# An antibody Fv at the helical face and C-terminal tail of a UPF0102 protein

The binder covers a surface of UPF0102 protein CLV25_10525, from Rikenellaceae, where a helix bearing both charged and hydrophobic side chains lies beside the C-terminal tail. All structures and effects described here are computed predictions; no binding has been measured.

Target sequence: MNELGAKGEELAILYLRTNGFKVLFTNWRYGHKEVDIIAEKNNVLHFVEVKARSQFYLDEPKLAVVRKKQNNIIIAADAFMQQRNDGREASFDIVSIVFYKNHHELEFIENAFEPNF

Starting Fv: VH: DVQLQESGPSLVKPSQTLSLTCSVTGDSITSGYWSWIRKFPGNRLEYMGYVRYSGETKYNPSLKSRISITRDTSKNQYYLDLNSVTTEDTATYYCANLFKNYWGQGTLVTVSA VL: DIVLTQSPATLSVTPGNSVSLSCRASQSVDSLLHWYQQKSHESPRLLIKYADILMSGIPSRFSGSGSGTDFTLSINSVETEDFGMYFCQQGGGGLVTFGGGTKLEIK

Binder residues carry the prefix H: (heavy) or L: (light) and are numbered sequentially along each chain; target residues have no prefix. Initially, the terminal Phe117 lies among H:Leu98, H:Phe99, L:His34, L:Leu46, L:Lys49 and L:Tyr50. H:Arg52 forms a salt bridge with Glu114, as does L:Lys49 with Asp78 on the helix.

## The Phe117 pocket and CDR-H1

The first mutant combines H:p.Gly32Arg, L:p.Tyr50Val, L:p.Gln89Phe and L:p.Gly91His. L:Tyr50 rests against Ile75, Asp78 and Phe117, L:Gln89 hydrogen-bonds to the Phe117 backbone, and both glycines graze the tail. The mutant is predicted to be a worse binder than the starting design, which remains the running best. It cannot be placed reliably on the target. Lost aromatic packing, a lost hydrogen bond or crowding could each be responsible.

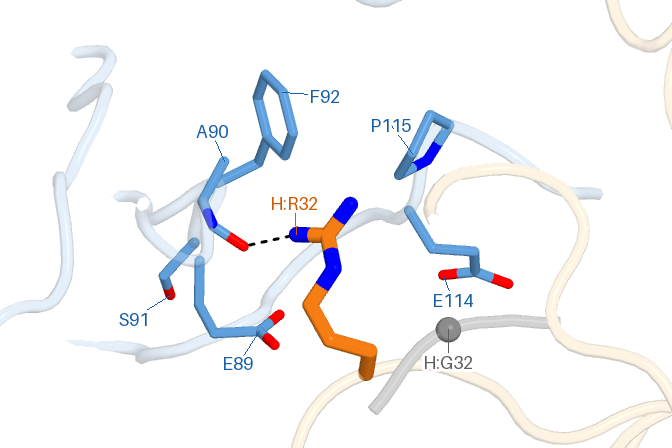
H:p.Gly32Arg, with the old residue in gray, the new in orange, and target residues including Glu89, Glu114 and Pro115 in blue. Here and below, any dashes link polar atoms that lie close in one sampled model; a bond that most other predictions lack is treated as absent in the text.

H:p.Ser31Ile replaces a CDR-H1 serine in marginal contact with Glu89. The mutation weakens predicted binding and leaves the binding geometry uncertain. A branched hydrocarbon may suit this polar edge poorly, although so faint a contact explains little.

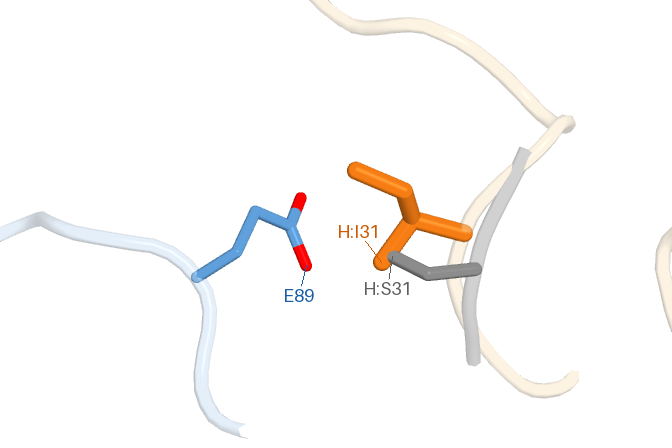
H:p.Ser31Ile near Glu89, with the mutant superposed on the earlier pose.

H:p.Leu98His alters a CDR-H3 leucine lying against Phe117. In the model, this seems to hurt binding, and no dependable arrangement emerges. The polar imidazole is probably a poorer partner than leucine for the enclosed phenyl ring.

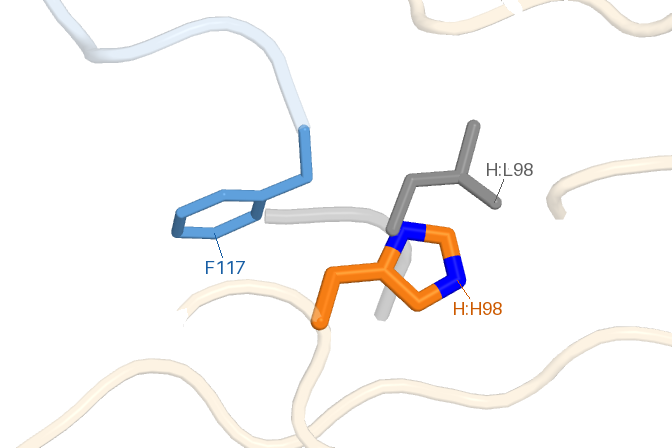
H:p.Leu98His beside Phe117.

The next mutant carries H:p.Ser31Arg, H:p.Tyr33Gly, H:p.Phe99Ile and L:p.Gly91His. H:Tyr33 covers Glu114 and Pro115, and H:Phe99 covers Pro115 and Phe117, while the serine and glycine scarcely reach the target. The combination is computed to reduce affinity. Its placement is unresolved; removing aromatic cover from the tail is a plausible cause, but no mutation is isolated.

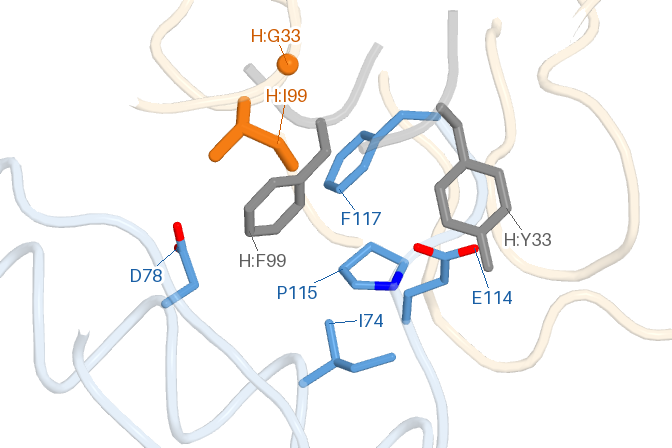
H:p.Phe99Ile and H:p.Tyr33Gly with Glu114, Pro115 and Phe117.

## The flanking loops, the helix and Glu114

L:p.Asp30Gly removes a CDR-L1 carboxylate that only brushes Lys68. The mutant is predicted to bind about as well as the running best, and is not retained. The glycine grazes Asn71, while H:Tyr50 gains a hydrogen bond to Glu114, and H:Arg52 and H:Tyr53 engage Glu89. Either the aspartate contributes little in this background or these gains offset its loss.

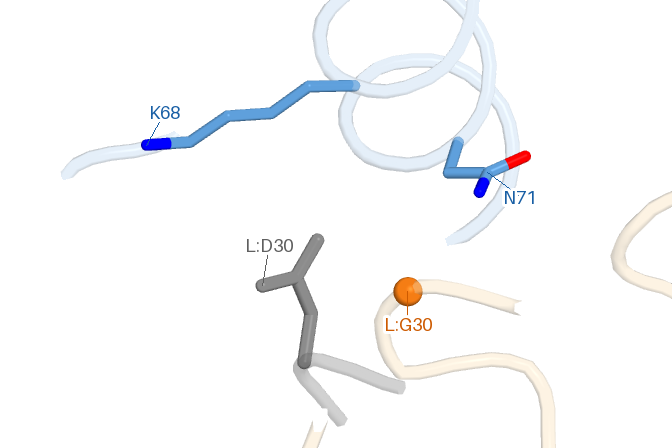
L:p.Asp30Gly with Lys68 and Asn71.

H:p.Ile29Lys changes a CDR-H1 residue with no persistent target contact. The mutation strengthens predicted binding and enters the running best. The lysine also makes no lasting contact, but hydrogen bonds appear from L:Lys49 to Gln82 and from L:Tyr50 to Asp78. The effect is presumably indirect, since local contacts do not explain it.

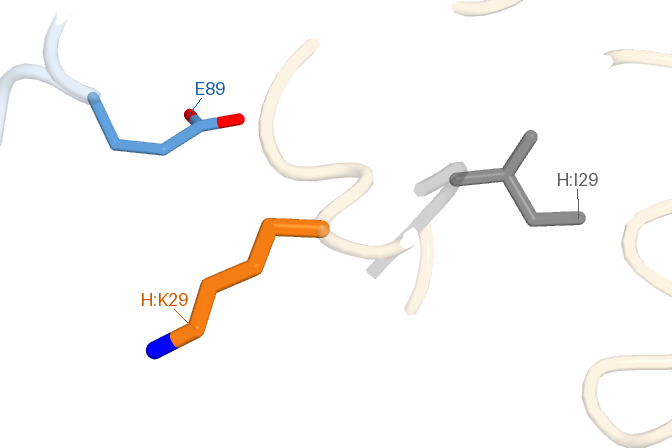
H:p.Ile29Lys and Glu89, with the earlier binder superposed on the new pose.

H:p.Arg52His and H:p.Leu98Val alter the salt-bridge partner of Glu114 and the leucine against Phe117. Together they seem to hurt modelled binding severely, and no credible complex results. Histidine is shorter than arginine and mostly neutral, and valine has less reach than leucine, so either site could be compromised.

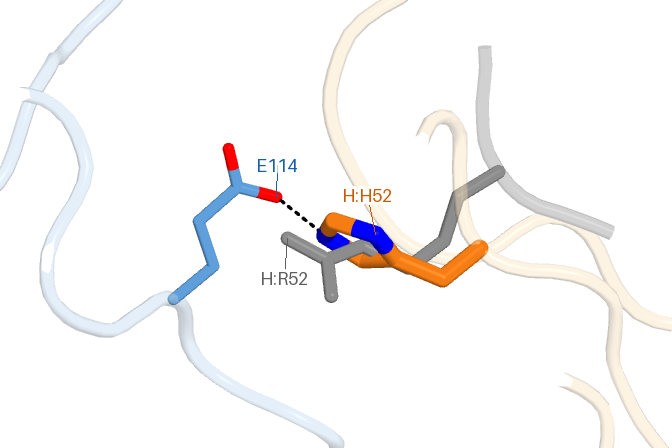
H:p.Arg52His beside Glu114.

H:p.Arg52Lys is next combined with L:p.Ser31Asp, L:p.Leu32Tyr and L:p.Gly92Ala. The arginine pairs with Glu114 and the leucine lies on Asn71 and Ile75; the serine skims Lys33 and Ile75, and the glycine Arg67 and Asn71. The set is predicted to enhance affinity greatly, and all four mutations are carried forward.

H:Lys52 keeps the Glu114 salt bridge, and L:Asp31 forms another with Lys33. L:Tyr32 preserves the helix contacts while reaching Phe117 and hydrogen-bonding to the Asn116 backbone. The L:Ala92 backbone bonds to Asn71, and H:Phe99 now meets Ile74. Charge pairing and a ring spanning helix and tail are likely contributors, though this mutant cannot separate them.

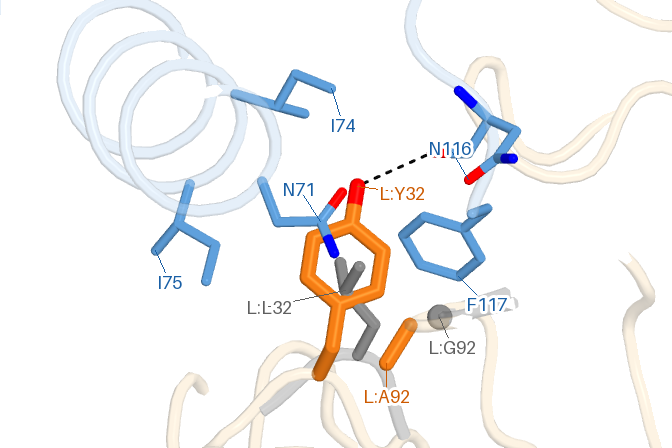
L:p.Leu32Tyr and L:p.Gly92Ala with Asn71, Ile75, Asn116 and Phe117.

## CDR-L1 and the charged rim

Another mutant joins H:p.Ser31Asp and H:p.Gly32Ala to L:p.Asp30Gly and L:p.Asp31Ser. In the running best, H:Ser31 hydrogen-bonds to Glu89, H:Gly32 grazes Glu114, and the aspartates pair with Lys68 and Lys33, respectively. This mutant is expected to be a worse binder. Both salt bridges vanish and the pose shifts: H:Ala32 bonds to the Gly87 backbone and meets Arg88 and Glu89, while H:Tyr33 leaves Glu114, Pro115 and Asn116 for Glu89, Ala90 and Phe117. The new contacts apparently do not repay the losses.

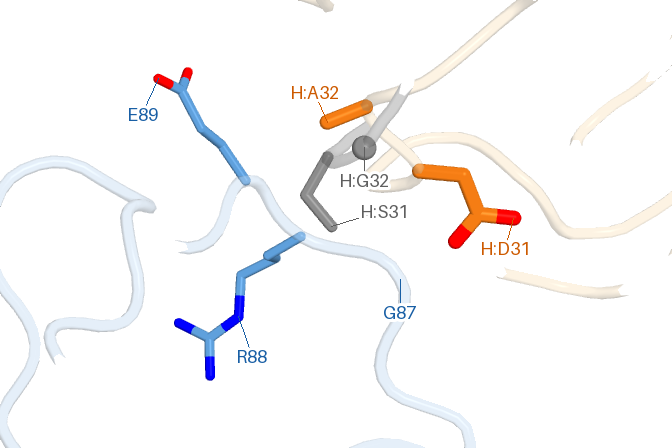
H:p.Gly32Ala and H:p.Ser31Asp with Gly87, Arg88 and Glu89, the earlier binder superposed on the new pose.

L:p.Tyr32Leu and L:p.Ala92Gly revert the tyrosine spanning helix and tail and the alanine bonded to Asn71. The pair weakens predicted binding sharply. Leucine retains only Asn71, glycine hardly reaches that residue, and L:Asp30 loses Lys68. Because H:Lys52 and L:Asp31 remain, the reverted pair evidently matters in its own right. The contacts suggest a larger role for the tyrosine, but neither position is tested alone.

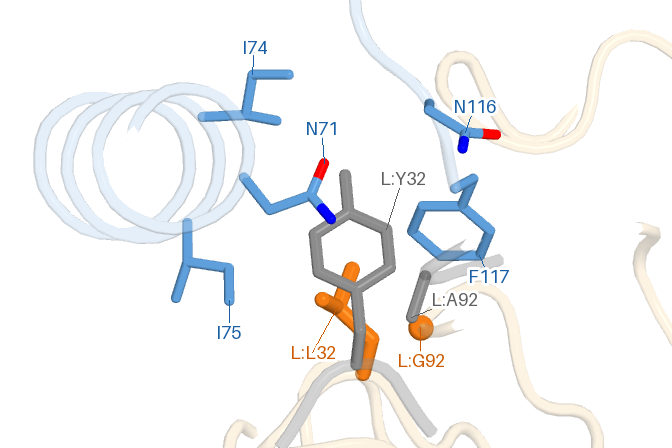
L:p.Tyr32Leu and L:p.Ala92Gly with Asn71, Ile75, Asn116 and Phe117.

H:p.Ser31Arg, H:p.Lys52Pro, L:p.Asp30Ser and L:p.Asp31Asn replace the partners of Glu89, Glu114, Lys68 and Lys33, respectively. The computed result is a large reduction in affinity. H:Arg31 engages Glu89, Ser91 and Glu110, and H:Pro52 sits against Glu114, which gains hydrogen bonds from nearby residues. However, the replaced residues' salt bridges disappear, H:Lys100 loses Glu89, and L:Tyr32 releases the tail. Neutral substitutes seem unable to stand in for the distributed charge pairs, and proline may also distort CDR-H2.

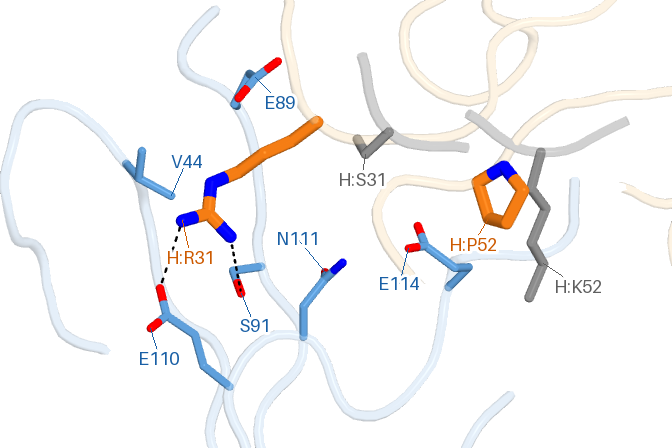
H:p.Ser31Arg and H:p.Lys52Pro with Glu89, Ser91, Glu110 and Glu114.

## CDR-L2, CDR-L3 and their neighbours

H:p.Leu98Phe, L:p.Tyr32Arg, L:p.Ile53Ala and L:p.Gly91Leu are introduced together. The leucine and tyrosine adjoin Phe117, L:Ile53 rests on the target's Tyr30, and the glycine skims Asn116 and Phe117. The mutant is predicted to be a far worse binder than the running best, with no trustworthy placement. Possible causes include an overfilled pocket, lost packing, and a positive charge near Arg67 and Lys68.

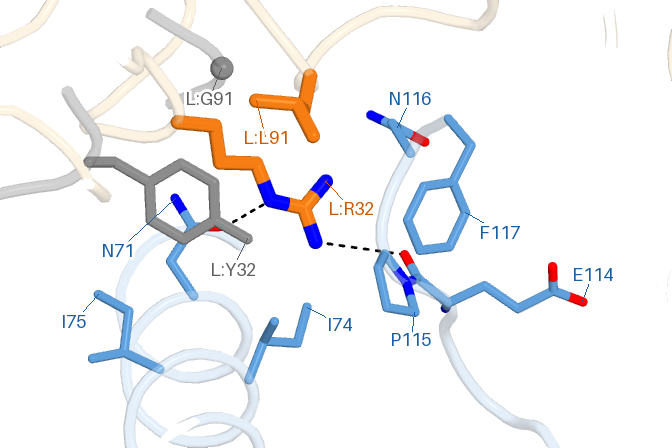
L:p.Tyr32Arg and L:p.Gly91Leu with Asn71, Ile75, Asn116 and Phe117.

H:p.Ser31Ala, H:p.Tyr33Phe, L:p.Gly91Phe and L:p.Gly94Glu change the serine bonded to Glu89, the tyrosine over Glu114 to Asn116, and two glycines in light contact with the tail. They leave predicted binding about as it is and are not adopted. H:Phe33 keeps the same packing, suggesting that the ring matters more than the hydroxyl. L:Phe91 meets Asn71, Ile75 and Phe117, so bulk at this position is not in itself prohibitive. Meanwhile, H:Lys52 loses its salt bridge, and L:Tyr32 trades its Asn116 bond for bonds to Lys68 and Asn72. Gains and losses may cancel.

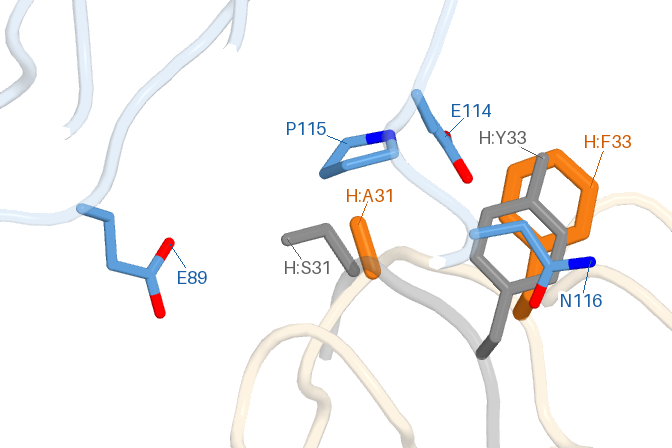
H:p.Tyr33Phe and H:p.Ser31Ala with Glu89, Glu114, Pro115 and Asn116.

L:p.Met55Leu and L:p.Val96Ala affect a methionine that just reaches Gln82 and a valine without sustained target contact. The pair seems to help modelled binding and joins the running best. Neither new residue engages the target more closely; L:Tyr32 adds packing against Asn116, while L:Ala92 loses its Asn71 bond. The contacts offer no clear explanation, though repacking within the Fv is possible.

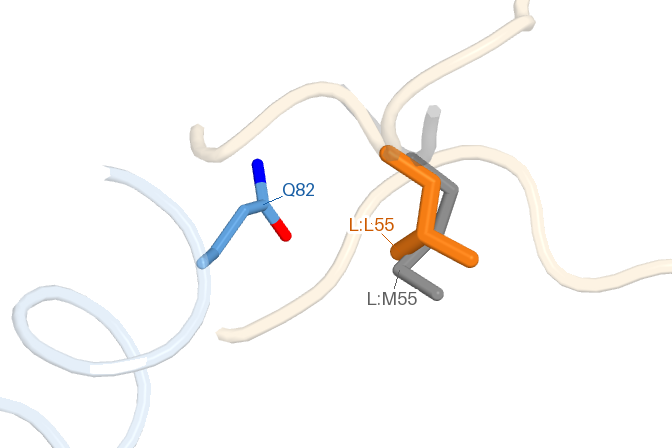
L:p.Met55Leu near Gln82.

H:p.Lys29Ile, H:p.Ser31Asn, L:p.Asp31Gln and L:p.Ala92Gly are then combined. L:Asp31 pairs with Lys33, the serine and alanine make only glancing contacts, and H:Lys29 makes none that persists. The set appears to hurt predicted binding badly, leaving the complex ill-defined. Losing the salt bridge and undoing the individually favorable H:p.Ile29Lys may both contribute.

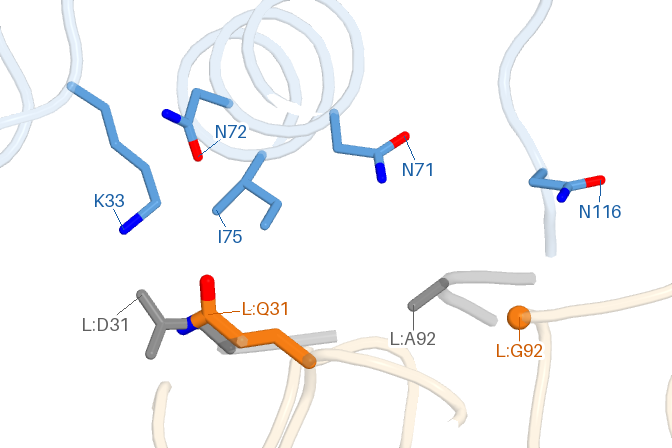
L:p.Asp31Gln and L:p.Ala92Gly with Lys33, Asn71 and Ile75.

## The interface as a whole

The best design carries H:p.Ile29Lys, H:p.Arg52Lys, L:p.Ser31Asp, L:p.Leu32Tyr, L:p.Met55Leu, L:p.Gly92Ala and L:p.Val96Ala. It is predicted to bind far better than the starting Fv, through a confidently modelled interface.

Its sequence: VH: DVQLQESGPSLVKPSQTLSLTCSVTGDSKTSGYWSWIRKFPGNRLEYMGYVKYSGETKYNPSLKSRISITRDTSKNQYYLDLNSVTTEDTATYYCANLFKNYWGQGTLVTVSA VL: DIVLTQSPATLSVTPGNSVSLSCRASQSVDDYLHWYQQKSHESPRLLIKYADILLSGIPSRFSGSGSGTDFTLSINSVETEDFGMYFCQQGAGGLATFGGGTKLEIK

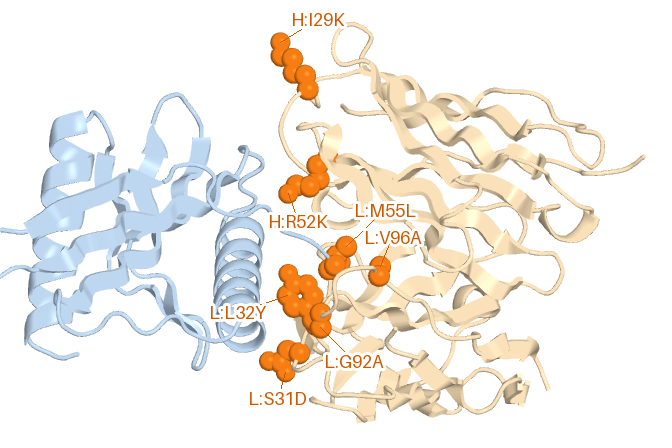
The final complex, with the target pale blue, the binder pale orange, and side chains that differ from the start as orange spheres.

The predictions favor a binder that encloses Phe117, with leucine at H:98, aromatic rings at H:99 and L:50, and hydrogen bonds to the target backbone from L:His34 and L:Gln89. They also favor an aromatic ring at H:33 along the tail, and tyrosine at L:32, accompanied by alanine at L:92, to link tail and helix.

Around this core, the preferred charges complement the target: aspartates at L:30 and L:31 face Lys68 and Lys33, and lysines at H:52, H:100 and L:49 face Glu114, Glu89 and Asp78. H:Lys29, and L:Leu55 together with L:Ala96, are favored despite making little or no direct contact.

The same predictions argue against histidine at H:98, isoleucine at H:31, and combinations that strip aromatic rings from the core or remove several salt bridges. New contacts at the rim bring no expected gain in affinity in the mutants where established ones are surrendered.